The target is a bacterial protein of the FAS1 domain family. Its binding site lies mainly on a helical surface, where small and nonpolar side chains are bordered by acidic ones, and extends onto neighbouring loops.

Target sequence: MLNDSKVIITDIVGSNGVVHVIDKVLLPPSDSPEPAVSLPSVVDIAVDDGRFTTLVAALGAADLVETLSGPGPFTVFAPTDDAFNALPEGTVEGLLEDIPALTDVLTYHVVSGSVLAETVLGLDSATTLQGADVNISVMGSDVMLNDSKVIITDIVGSNGVVHVIDKVLMPPS

The binder is a 77-residue miniprotein that initially meets this site with two helices and a strand.

Starting binder sequence: SMVKILNIEGNKVTIEMGIGYMVIIIEDPEKMSLSFKKELERELYKFVFEFKKEYGPKEANKMLKMVMKFVKYMMSQ

Every structure and outcome described here comes from computation, and none from a binding measurement. Each variant is built on the current lead, the best design so far, and is compared with it. Changes are always in the binder, and residues belong to the binder unless marked as the target's.

The first change, L64H, replaces a leucine in helix 2 that rests against target T53, V56 and A57. This variant is predicted to bind far worse, and the starting design remains the current lead. No reliable pose emerges for it. A likely explanation is that the polar histidine ring fits poorly among the methyl groups of this patch.

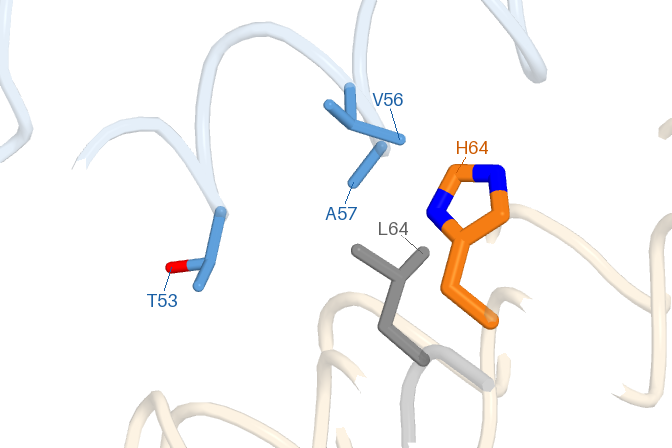
L64H beside target T53, V56 and A57, with the old side chain in gray, the new one in orange and target residues in blue. Dashes in these pictures mark polar contacts in a single prediction; the text counts only contacts that most of the models share.

E39R reverses the charge of a helix 1 residue that has no consistent contact with the target. The change is predicted to improve binding and is kept. The arginine finds no steady partner either, while the binder shifts, parting V48 from target A57 and M68 from target V56. These contacts do not explain the gain, though a more positive helix may suit the acidic border of the site.

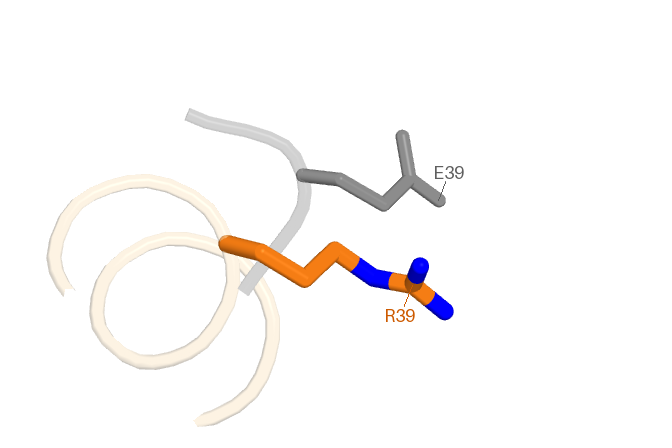
E39R, with no target residue near enough to be drawn.

In the same helix, E41K replaces a glutamate lying close to another negative charge, target D63. The variant is predicted to bind better and becomes the current lead. K41 forms a salt bridge with target D63, so the gain probably comes from turning repulsion into attraction. As the pose adjusts, V48 and M68 recover their lost contacts, and N61 settles against target T53.

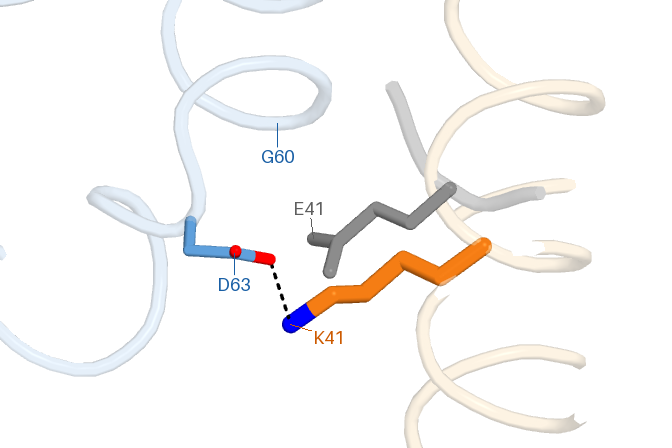
E41K with target G60 and D63.

N11D puts a negative charge on strand 2, where the asparagine makes no lasting contact. Predicted binding is essentially unchanged, and the change is dropped. The aspartate also stays unpaired. A salt bridge between R42 and target D63 disappears in the shifted pose, apparently at little cost.

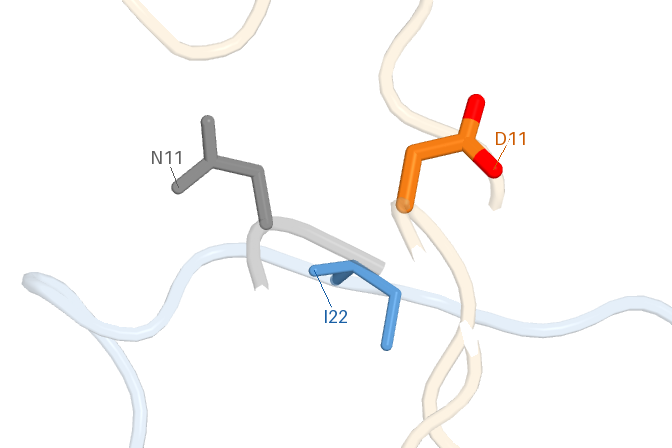
N11D near target I22, with the earlier binder superimposed on the new pose.

K53Y exchanges a helix 1 lysine, which forms a salt bridge with target E93, for tyrosine. This is predicted to impair binding, so the lysine stays. Y53 has no steady contact, and R42 loses a hydrogen bond to the backbone of target A61. The missing bridge need not be the whole cause, since the bulky ring may itself disturb how the helix sits.

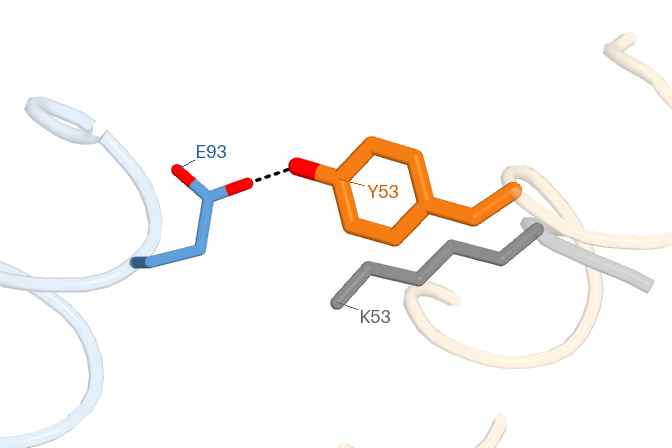
K53Y with target E93.

R42I/A60E/M68I alters both helices. In the current lead, R42 bonds to the backbone of target A61, pairs with target D63 and leans on target I99. A60 grazes target T53, and M68 lies against target V47 and V56. Together the changes are predicted to impair binding severely, and they are discarded. The complex cannot be modelled with confidence. Lost arginine contacts, an added negative charge and a branched replacement for the flexible methionine are all plausible causes, but they cannot be separated.

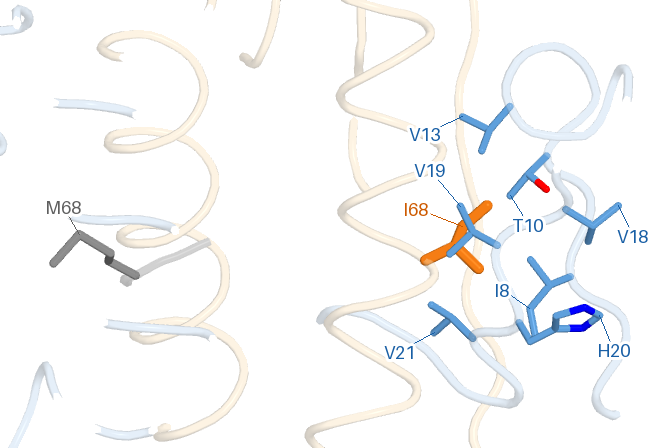
M68I, with the variant superimposed on the earlier pose, near target residues including I8, V19, H20 and V21.

Y45Q removes a helix 1 ring that covers target A57, G60 and A61. The variant is predicted to bind much worse and is set aside, with no dependable pose to inspect. Alanine and glycine leave a shallow surface on a helix, which a broad aromatic ring probably covers better than a slender, polar glutamine can.

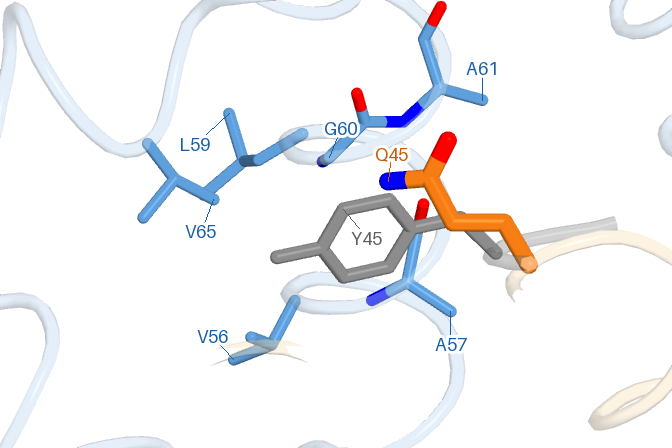
Y45Q superimposed on the earlier pose, with target residues including A57, G60 and A61.

In helix 2, F70H replaces a phenylalanine that contacts target L26. The change is predicted to impair binding greatly, and F70 is retained. The variant's placement on the target is uncertain. Histidine keeps a ring but is more polar, which may weaken either the contact with the target leucine or the binder's own packing.

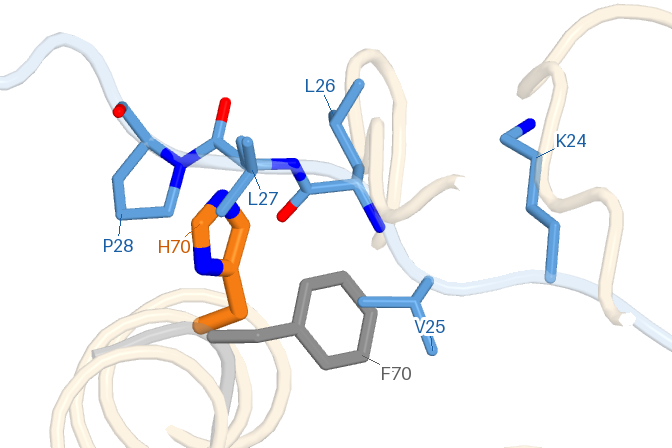
F70H superimposed on the earlier pose, beside target residues K24 through P28.

M32I changes a loop methionine that has no regular partner on the target. Predicted binding stays about level, and the current lead stands. Isoleucine likewise makes no steady contact. The pose moves enough to lose the bridge from R42 to target D63 and the packing of N61 against target T53, which suggests that neither is decisive alone.

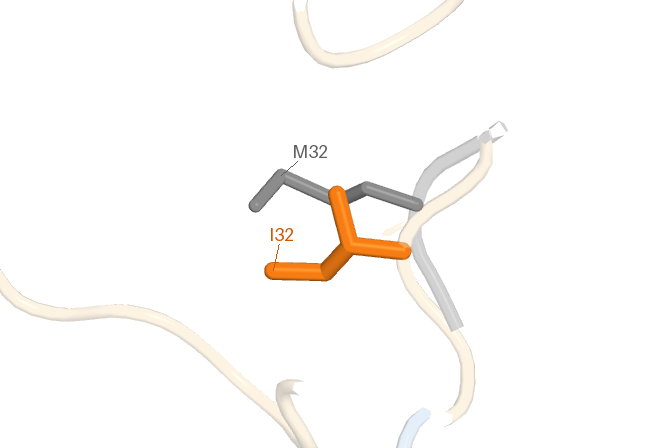
M32I, with the earlier binder superimposed on the new pose and no target residue within drawing range.

E27M/N61M/K69E combines a loop change with two in helix 2. E27 only brushes target K6, D23 and K24, and K69 has no stable contact. N61 packs against target T53 and forms hydrogen bonds to it and to the backbone of target V47. The combination is predicted to bind worse and is not kept. M61 lies against target V47, G50 and T53, M27 is unengaged, and E69 just reaches target L26. R42 also loses its bond to target A61. Trading the asparagine's hydrogen bonds for nonpolar contact may be unfavorable, although the other changes could be responsible.

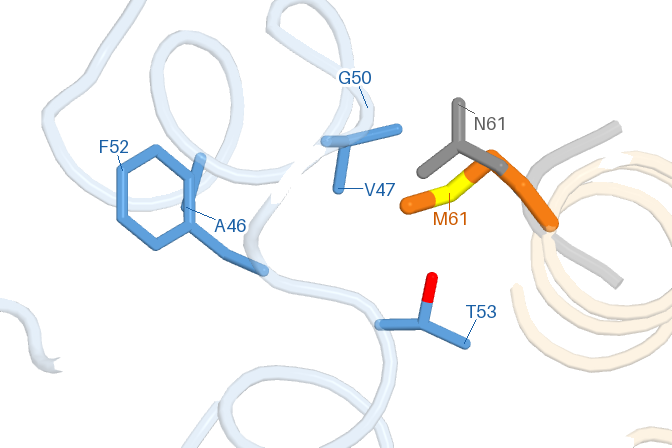
N61M with target A46, V47, G50, F52 and T53.

K65L substitutes leucine for a helix 2 lysine that lies against target V47. The variant is predicted to bind about as well as the current lead and is not adopted. Leucine preserves the contact, while L64 gains one with target V47 and Y73 leaves target L26. The lysine probably contributes here through its hydrocarbon stem, a role that leucine can also fill.

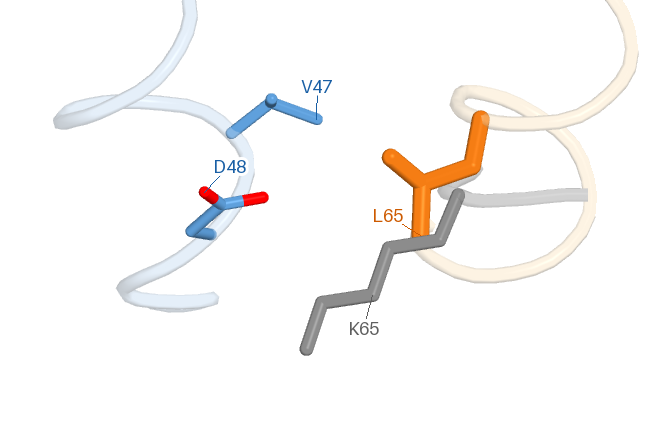
K65L with target V47 and D48.

E9D shortens an acidic loop residue that makes no sustained contact with the target. The change is predicted to improve binding and is carried forward. D9 has no steady partner either. In the new pose, Y73 moves from target L26 to target L27, and packing is lost between V48 and target A57 and between N61 and target T53. The contacts offer no clear reason for the gain.

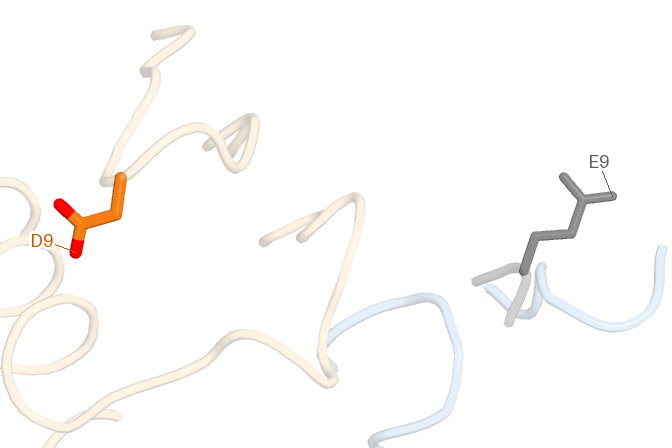
E9D, with the earlier binder superimposed on the new pose and no target residue close enough to show.

K53H returns to the lysine paired with target E93. Predicted binding hardly changes, and the current lead keeps its lysine. Histidine makes no steady contact, but F49 moves from target A57 and A58 toward target E93, and K52 meets target D81. Since both histidine and tyrosine give up the salt bridge, their different outcomes may reflect ring size or the way neighbouring contacts adjust.

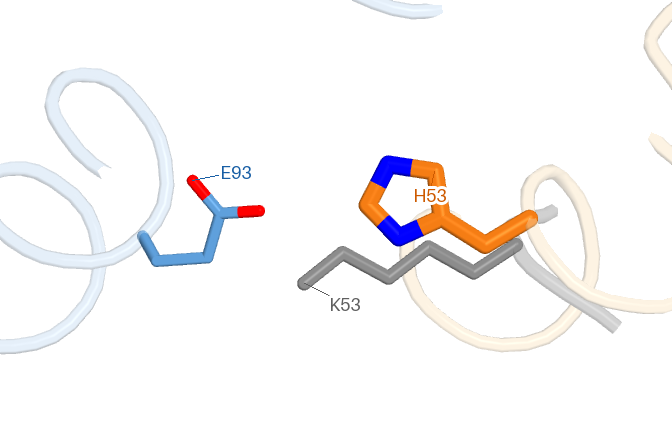
K53H with target E93.

On strand 3, Y21S trades a large ring with no persistent target contact for a small polar side chain. This variant is predicted to bind better and takes over as the current lead. Serine adds no steady contact, and Y73 slips away from target L27. Any benefit seems to be indirect, as the contacts do not account for it.

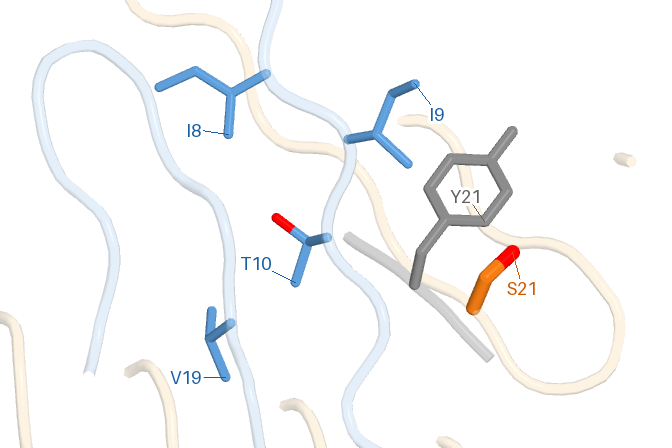
Y21S with target I8, I9, T10 and V19.

S21Y/L34K/F49L restores that tyrosine and changes two helix 1 residues. Neither S21 nor L34 steadily engages the target, whereas F49 sits among target T54, A57, A58, V92 and L96. The set is predicted to improve binding, and all three changes are kept. L49 retains the contacts with target T54, A57 and L96, Y21 lightly touches target I22, and K34 has no fixed partner. Leucine may fit the patch more comfortably, or the added positive charge may suit the acidic target, but no single change can be credited.

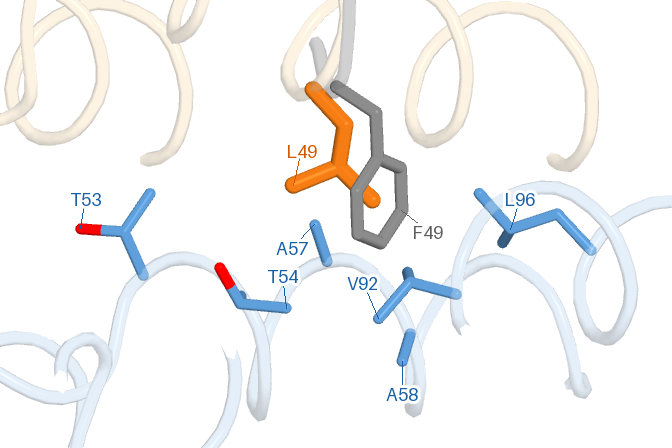
F49L among target T53, T54, A57, A58, V92 and L96.

K41N/V48T/L49A falls entirely within helix 1. K41 now forms salt bridges with target D63 and E66, V48 skims target T53, and L49 contacts target T54, A57 and L96. The variant is predicted to bind far worse and is rejected. It yields no trustworthy pose. Removing the charge pairs while shrinking a central nonpolar side chain probably undermines the helix's hold, though each change's share is unknown.

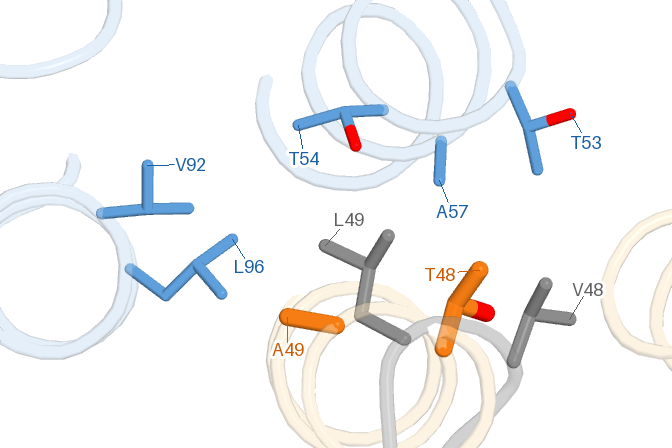
L49A and V48T superimposed on the earlier pose, with target T53, T54, A57, V92 and L96.

K12N removes a positive charge from strand 2, at a position without a stable target contact. The prediction shows no appreciable difference in binding, so K12 remains. Asparagine is similarly unengaged, and a new salt bridge between K38 and target D63 in the shifted pose brings no evident advantage.

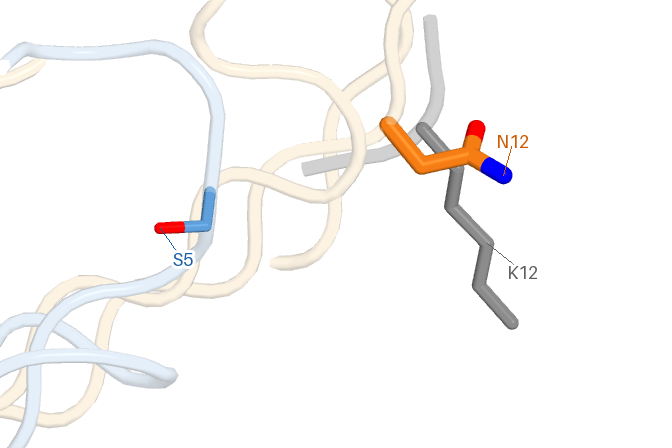
K12N with target S5.

The best design overall carries E9D/L34K/E39R/E41K/F49L, with position 21 back at its original tyrosine. It is predicted to bind far better than the starting design, and its interface is modelled with confidence.

Final binder sequence: SMVKILNIDGNKVTIEMGIGYMVIIIEDPEKMSKSFKKRLKRELYKFVLEFKKEYGPKEANKMLKMVMKFVKYMMSQ

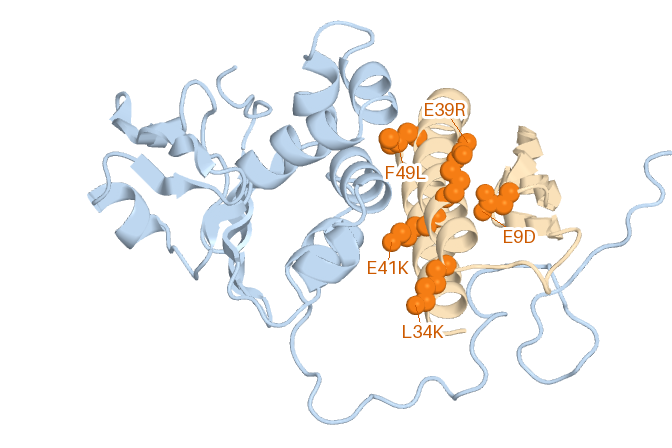
The whole final complex, with the target in pale blue, the binder in pale orange and side chains that differ from the start as orange spheres.

The predictions favor a binder whose two helices cover the target's small and nonpolar residues with substantial hydrophobic side chains. An aromatic ring at position 45 lies over target A57, G60 and A61. Leucine at 64 meets target T53, V56 and A57, and leucine at 49 spans target T54, A57 and L96. M68 extends this surface toward target V47, where either lysine or leucine serves at position 65. Beside them, N61 supplies hydrogen bonds to target T53 and the backbone of target V47.

Around that centre, the predictions favor positive charge on helix 1. The clearest case is lysine at 41, facing target D63 and E66. K46 and K53 pair with target E97 and E93, respectively, although histidine is tolerated at 53. The choices to avoid are an acid at 41, tyrosine at 53, and polar replacements such as glutamine at 45 or histidine at 64 or 70. Stripping away the contacts of R42, L49 or N61 also looks unfavorable, though that evidence comes only from variants with several changes.